Minibinder design against the acetolactate synthase small subunit

A phenylalanine on a helix of the acetolactate synthase small subunit is the landmark of this site, a hydrophobic patch between helical segments and a strand, with charged side chains around its rim. All structures and binding effects described here are computed predictions, not measurements.

Target sequence: MSTEEKQLYTVSIYTENNIGLLNRISAIFQRRHINIESLNTSPSEIEGVSKFTIVVNIDEVNIKKIIGQIEKQVEVIKAYYHNLDQIIYQISGLFKIKSELLFEEPQIQNIIKESNARIVTVNKAFFILEKSGRKEEIVEMYNQLSKFGIMQYTRSGLIAVTKEEMKISSLLESYNN

Starting minibinder, 68 residues: GRRREETVVKVKSFDENYNELDVTLIFIEYYPDDPNAEYYDYDIPGYWYDKDGNLVDEIKKSHRVKLN

Computed backbone of the complex, before any changes:
Amino acid sequence: MSTEEKQLYTVSIYTENNIGLLNRISAIFQRRHINIESLNTSPSEIEGVSKFTIVVNIDEVNIKKIIGQIEKQVEVIKAYYHNLDQIIYQISGLFKIKSELLFEEPQIQNIIKESNARIVTVNKAFFILEKSGRKEEIVEMYNQLSKFGIMQYTRSGLIAVTKEEMKISSLLESYNN
Amino acid sequence: GRRREETVVKVKSFDENYNELDVTLIFIEYYPDDPNAEYYDYDIPGYWYDKDGNLVDEIKKSHRVKLN
């Protein structure tokens, strides 16, 4: 097993809300010629603290260097990295399908039931399904639906929490004190 | 069929002018009691309501599906 082997890492960055910070964080990856596979930014569970979730495909030596550079940003409270085995993650996909299929095609009903996708909206022309899951589950849903025609498709970036029992609020408590 | 199974889904939608509508879909499956039955029936009535509670559209479809 080599630390030089590339794998997917999820970078979780807890930070004060600052408009310019995303630019500086992305530049850290850009300067190293690292493609960002997924990016999400949202409020965290801690008031006044935002969370960035960034997925990259690099080796462990480089991810450690990246974390060090991220933590040098004055707005950054803490940054973590995890491989796929250390997280529980979801991706959300939205699928726009002709409404006639919802009402007239039993295979569509079976796909919805078996996948636990949910109906988001429906009108006379189309309906929209939402499916959350791992990447392969979203790809499977797309492949199943594509034979009936998909009018529009989009998916989110990855969101994740750790498998390890940890309380982020406890780890960041010194920041608020 | 004899045994009726019902699932209700309530979601938001919109009309052609993008005014919000409330939608109720009802998925109704009719399973026969006969273990040798070859088919079951299902209905998917749908009802669209405007903000004042008026019914502005509906769909009523019925299907027969082979059990194999």
């Amino acid at each position: 097993m080599s630390t030089e082997e590339k794998q997917l890492y999820t970078v979780s960055i807890y930070t004060e809300n600052n408009i310019g910070l995303l630019n500086r964080i992305s530049a850290i990856f850009q300067r190293r010629h690292i493609n960002i596979e997924s990016l999400n930014t949202s409020p965290s569970e801690i008031e006044g603290v935002s969370k960035f979730t960034i997925v990259v495909n690099i080796d462990e030596v480089n991810i450690k260097k990246i974390i060090g550079q991220i933590e040098k940003q004055v707005e950054v409270i803490k940054a973590y990295y995890h491989n796929l085995d250390q997280i529980i993650y979801q991706i959300s996909g939205l699928f726009k399908i002709k409404s006639e299929l919802l009402f007239e095609e039993p295979q569509i009903q079976n796909i919805i039931k078996e996948s636990n996708a949910r109906i988001v909206t429906v009108n006379k022309a189309f309906f929209i399904l939402e499916k959350s899951g791992r990447k392969e589950e979203i790809v499977e849903m797309y492949n199943q639906l594509s034979k009936f025609g998909i009018m529009q498709y989009t998916r989110s970036g990855l969101i994740a929490v750790t498998k390890e029992e940890m309380k982020i609020s406890s780890l960041l408590e010194s920041y608020n004190n | 069929g004899r045994r009726r199974e019902e699932t209700v889904v309530k979601v938001k939608s919109f009309d052609e002018n993008y005014n919000e509508l409330d939608v109720t879909l009802i998925f109704i499956e009719y399973y026969p009691d006969d273990p040798n039955a070859e088919y079951y029936d299902y209905d998917i009535p749908g009802y669209w309501y405007d903000k004042d509670g008026n019914l502005v559209d509906e769909i009523k479809k019925s299907h027969r599906v082979k059990l194999n």

Residues numbered above 100 belong to the target, and all others named here belong to the binder. The binder lays four strands across the site. Strand 1 runs along the target strand at Val120 to Val122, while strands 2 to 4 cover the landmark Phe103 and its neighbours. Each mutant is made from, and compared with, the parent sequence, meaning the best design so far.

A change is made to the binder, E29N, and the predicted outcome for binding is an improvement. Glu29, on strand 2, forms a salt bridge with target Lys113, whereas the shorter, neutral Asn29 has no lasting partner. The contacts do not explain the gain, but the salt bridge appears dispensable. E29N enters the parent sequence.

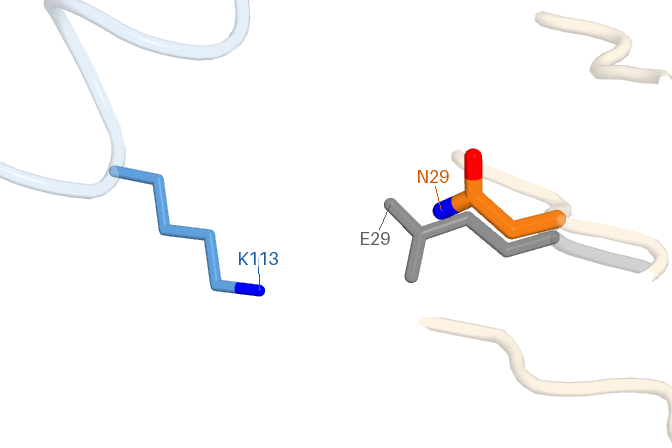
E29N beside target Lys113, with the old side chain in gray, the new one in orange and the target residue in blue. These views use one predicted model apiece and draw its polar contacts as dashes; the text counts only contacts that most of the models share.

In mutant D57E/E58Q, modelled target binding is roughly preserved. On strand 4, Glu57 keeps the salt bridge that Asp57 makes with target Lys124, and its longer chain also rests against the lysine. Glu58 only grazes Lys124, and Gln58 makes no regular contact. Binder Trp48 loses its contact with Asn123. Neither edit is kept.

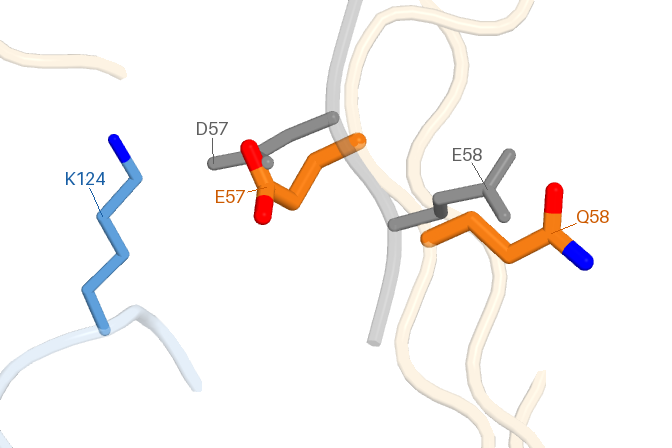
D57E/E58Q with target Lys124.

W48L is expected to leave the binder holding the target about as tightly. Trp48, on strand 3, lies against target Val122 and Asn123 and hydrogen bonds to the Val122 backbone; the smaller leucine does none of this. Tyr42 and Ile44 also come away from Gln109. New contacts may compensate, as Asn29 hydrogen bonds to Gln109, Tyr42 bonds to the Phe103 backbone and Ile59 meets Lys124. The parent sequence retains Trp48.

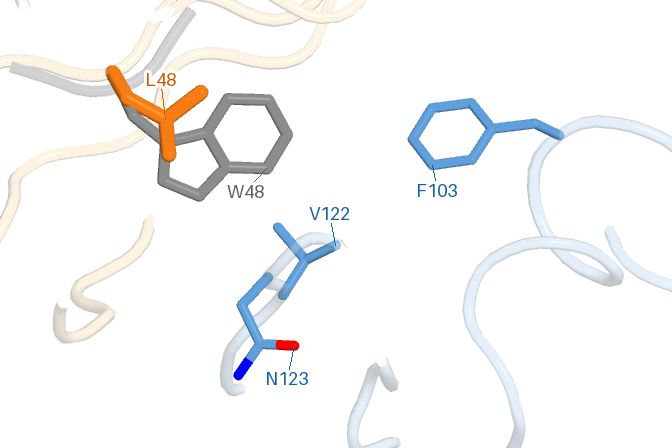
W48L with target Phe103, Val122 and Asn123.

The binder receives I59M, and the computed outcome is essentially no change in binding. Isoleucine and methionine both reach from strand 4 to target Phe103, suggesting that either a branched or a flexible nonpolar chain can cover this part of the ring. Ile59 stays.

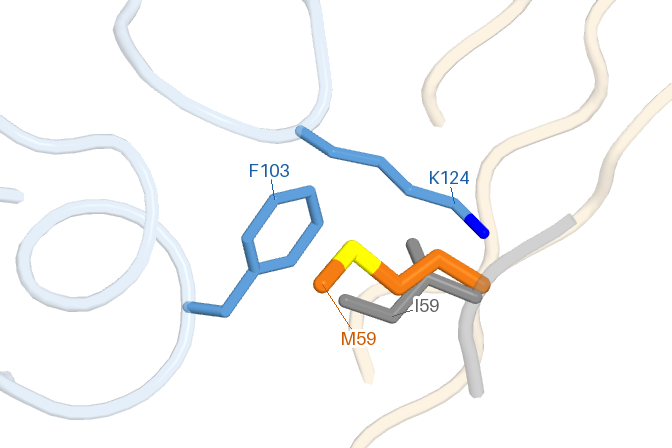
I59M with target Phe103 and Lys124.

For mutant I44T, predicted binding is about the same. Ile44, on strand 3, touches target Phe103 and Gln109, while the smaller threonine, also branched, holds only Phe103. Elsewhere Leu25 gains contact with Ile119, Trp48 with Phe103 and Asp57 with Lys124, and Ser13 loses a hydrogen bond to Thr121. These shifts seem to balance, and the edit is not carried forward.

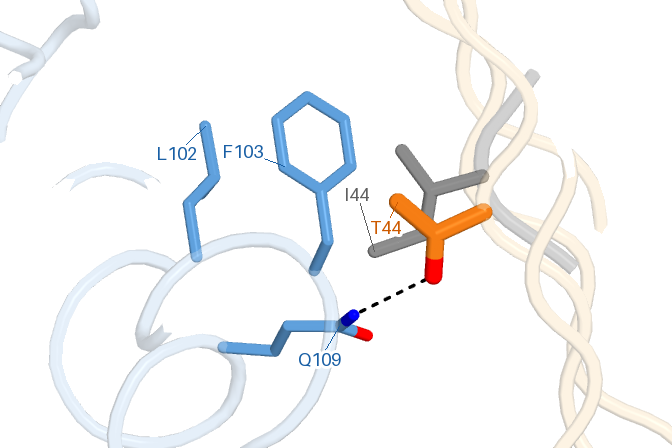
I44T with target Leu102, Phe103 and Gln109.

S13G is predicted to leave the binder attached less tightly. Ser13, on strand 1, hydrogen bonds to target Thr121 and the Val122 backbone, but glycine only brushes this stretch. Contacts of Val23 with Val122 and of Ile44 with Gln109 also disappear. Since I44T loses the Thr121 bond at no evident cost, the likelier causes are the missing Val122 bond and glycine's tendency to loosen a strand. Ser13 stays.

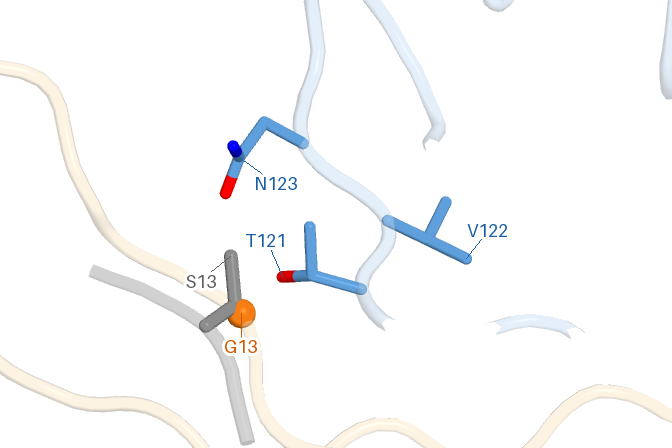
S13G with target Thr121, Val122 and Asn123.

Two edits are made together, V11T/Y42D, and the predicted outcome is a large decline in binding. In the parent sequence, Val11 on strand 1 sits against target Val120 and Thr121, and Tyr42 on strand 3 covers Pro106 and Gln109. The mutant cannot be placed reliably on the target, so its contacts are unknown. Both edits add polarity where side chains pack together, which may be costly, but their effects cannot be separated. Both are dropped.

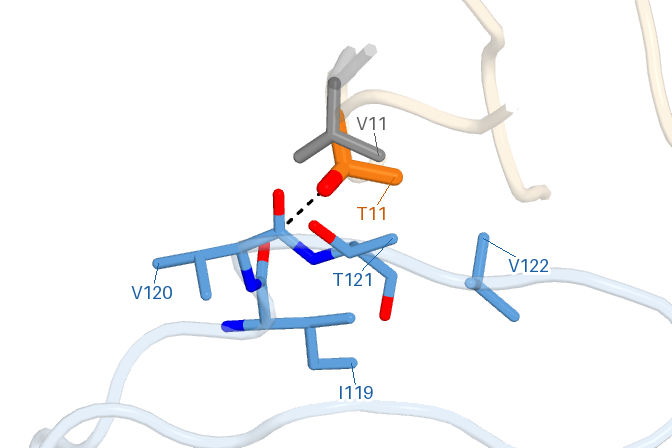
V11T with target Ile119, Val120, Thr121 and Val122.

In mutant F14L/V65A, computed binding is largely preserved. Phe14, on strand 1, lies against target Phe126, while Leu14 gives up that aromatic pairing and just skims Asn123. On strand 4, Ala65 still meets Pro106 as valine does. Binder Val23 and Leu25 both lose contact with Val122. Smaller nonpolar residues seem tolerated at the two edited positions, but the parent sequence is unchanged.

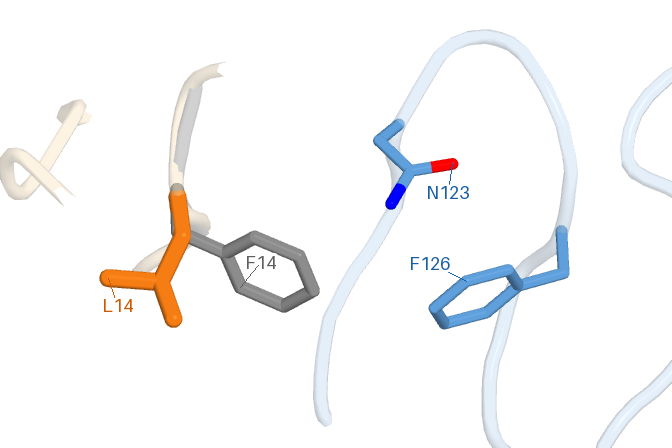
F14L with target Asn123 and Phe126.

Y42R/I59F is expected to leave the binder with a weaker hold on the target. Arg42 replaces the tyrosine's packing against Pro106 and Gln109 with a hydrogen bond to Gln109, and Phe59 contacts Phe103 as isoleucine does. Binder His63 trades contact with Glu104 for a hydrogen bond to Gln109. Polar bonds may be a poor substitute for a ring lying over proline, although the bulk of Phe59 could also be responsible. Neither edit is kept.

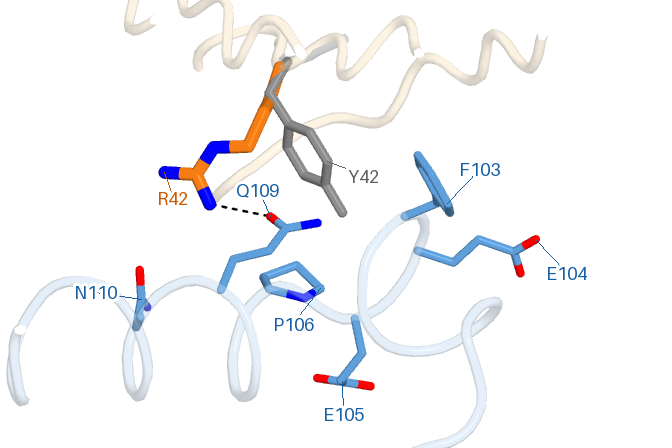
Y42R with nearby target residues, including Phe103, Pro106 and Gln109.

The binder receives L25Q/Y42F, and the modelled outcome is a steep decline in binding. Leu25, on strand 2, normally sits against target Phe103 and Val122, and Tyr42 against Pro106 and Gln109. No dependable bound arrangement emerges for the mutant. Because Phe42 retains the ring, a polar glutamine in the hydrophobic patch is the more plausible cause, but the missing tyrosine hydroxyl cannot be ruled out. The pair is set aside.

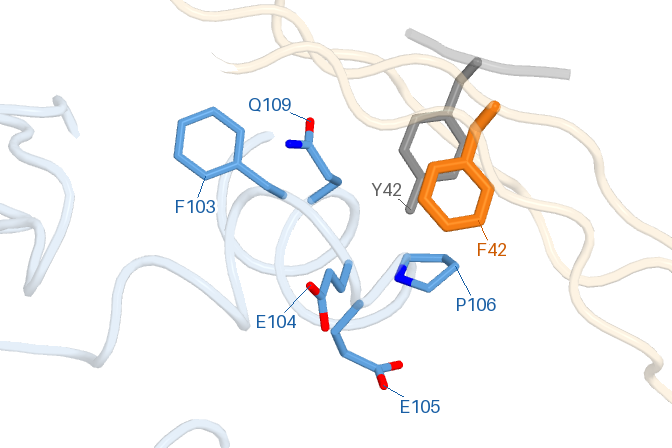
Y42F with target residues Phe103 to Pro106 and Gln109.

In mutant D22T/P45V, predicted target binding is greatly enhanced. Position 22, on strand 2, has no persistent target contact as either residue. On strand 3, Pro45 has none either, and Val45 only grazes Phe103. The differences lie elsewhere: Phe14 gains Asn123, Leu25 gains Ile119 and Asn29 hydrogen bonds to Gln109, while Ser13 loses its bond to Thr121 and Ile44 leaves Gln109. Threonine and valine both suit strands, and replacing proline restores a backbone NH, so the pair may help the sheet hold a fitting shape. Neither edit can be credited alone, and both join the parent sequence.

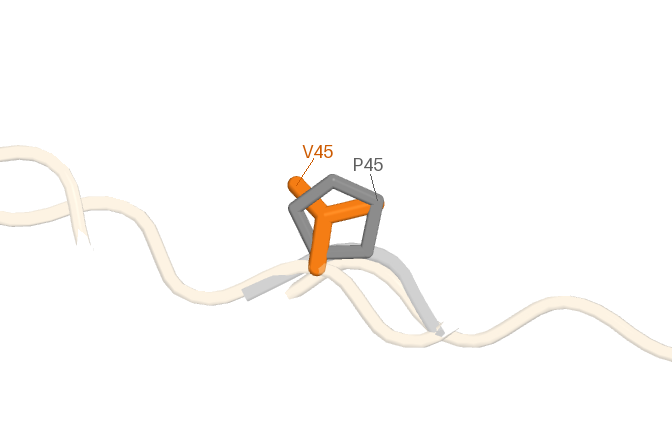
P45V, with no target residue close enough to be drawn.

Y40H is predicted to leave the binder attached about as tightly. Tyr40, on strand 3, makes only glancing contact with target Asn110, and histidine makes no consistent contact, so there is probably little to lose here. Tyr40 stays.

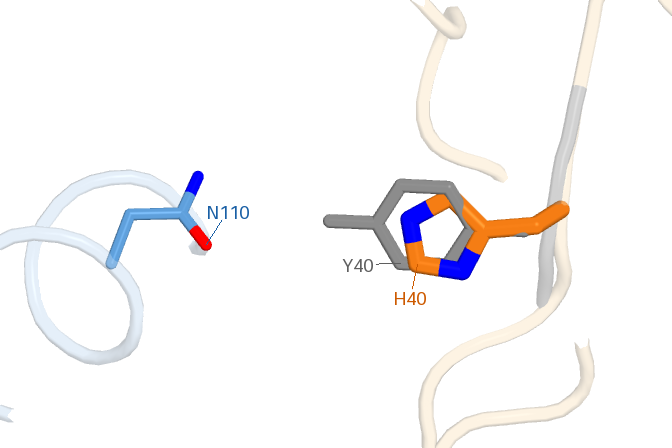
Y40H with target Asn110.

Strand 4 is changed by K61N/H63I, and the computed outcome is a decline in binding. Lys61 lies along target Phe103 and Glu104 and forms a salt bridge with the glutamate; Asn61 offers only a hydrogen bond to the Phe103 backbone. Ile63 keeps the histidine's packing against Glu104 and Pro106 but lacks its bond to that backbone. Binder Phe14 also loses Asn123. Removing a long, positive partner for Glu104 may matter, though either edit could contribute. Neither is kept.

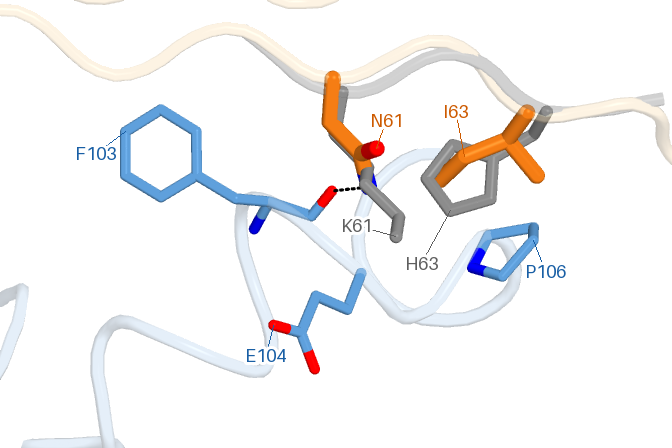
K61N/H63I with target Phe103, Glu104 and Pro106.

For mutant F27M/Y40S, modelled binding is roughly maintained. Phe27, on strand 2, nestles among target Leu102, Gln109 and Ile119, whereas Met27 scarcely reaches the last two. Ser40 gives up the tyrosine's faint contact with Asn110. Phe14 loses Asn123, and Leu25 loses Ile119 and Val122. A new hydrogen bond from Tyr31 to Lys113 and packing of Asp57 against Lys124 may help, but the contacts do not fully explain the tolerance. The parent sequence stands.

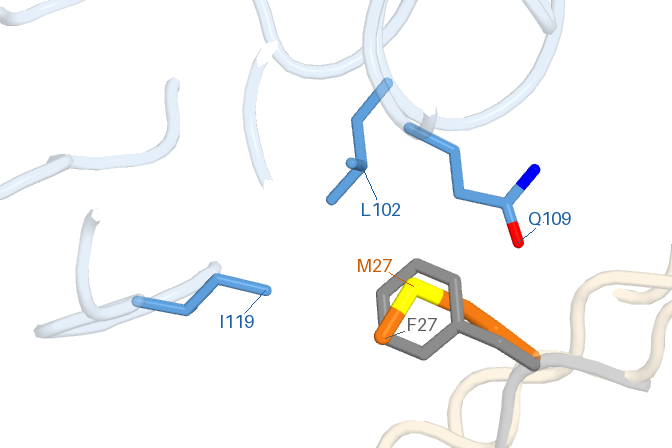
F27M with target Leu102, Gln109 and Ile119.

N29Y is expected to leave the binder's grip much as it is. Tyr29 keeps the asparagine's hydrogen bond to target Gln109 and adds packing against Gln109 and Lys113. Binder Tyr31 gains a hydrogen bond to Lys113, and Tyr40 gains bonds to Gln109 and Asn110, while Phe27 loses Leu102. Extra bonds on this polar rim may be worth little because water competes for them. The edit is not adopted.

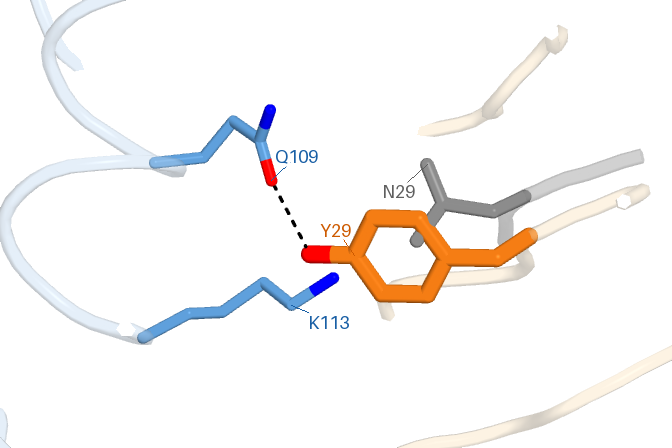
N29Y with target Gln109 and Lys113.

The best design overall is D22T/E29N/P45V, which has a confidently modelled interface and is predicted to bind far better than the starting minibinder.

Final sequence: GRRREETVVKVKSFDENYNELTVTLIFINYYPDDPNAEYYDYDIVGYWYDKDGNLVDEIKKSHRVKLN

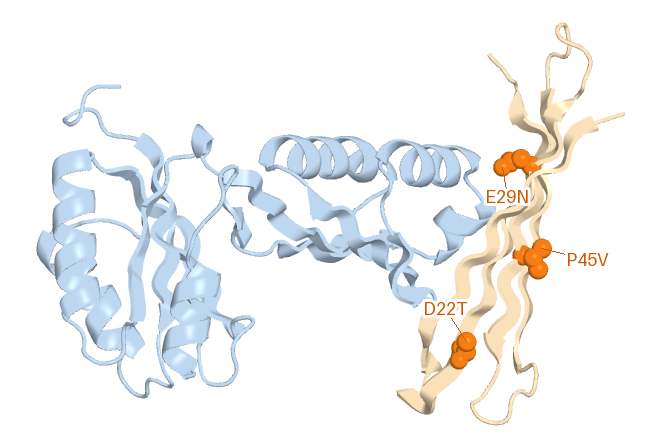
The whole final complex, with the target in pale blue, the binder in pale orange and the side chains of D22T/E29N/P45V as orange spheres.

The predictions favor a sheet that presents a nonpolar face to target Phe103, Ile119 and Val122, supplied here by Leu25 together with Ile44, Trp48 and Ile59. Along the target strand, they favor retaining nonpolar Val11, the Lys12 backbone bond to Thr121 and a small hydrogen-bonding residue at position 13. On the helical side, they favor tyrosine at 42 over Pro106 and Gln109, and positive Lys61 with hydrogen-bonding His63 beside Glu104. Neutral asparagine or tyrosine suits position 29 better than glutamate, and the largest predicted gain comes with strand-forming residues at 22 and 45, which hardly meet the target. Positions 14, 27, 40, 44, 48 and 65 tolerate the smaller residues tried, and 59 accepts methionine.

The changes to avoid are glycine at 13 and, on the evidence of paired edits only, polar residues at 11 or 25, a charge at 42, and joint replacement of Lys61 and His63.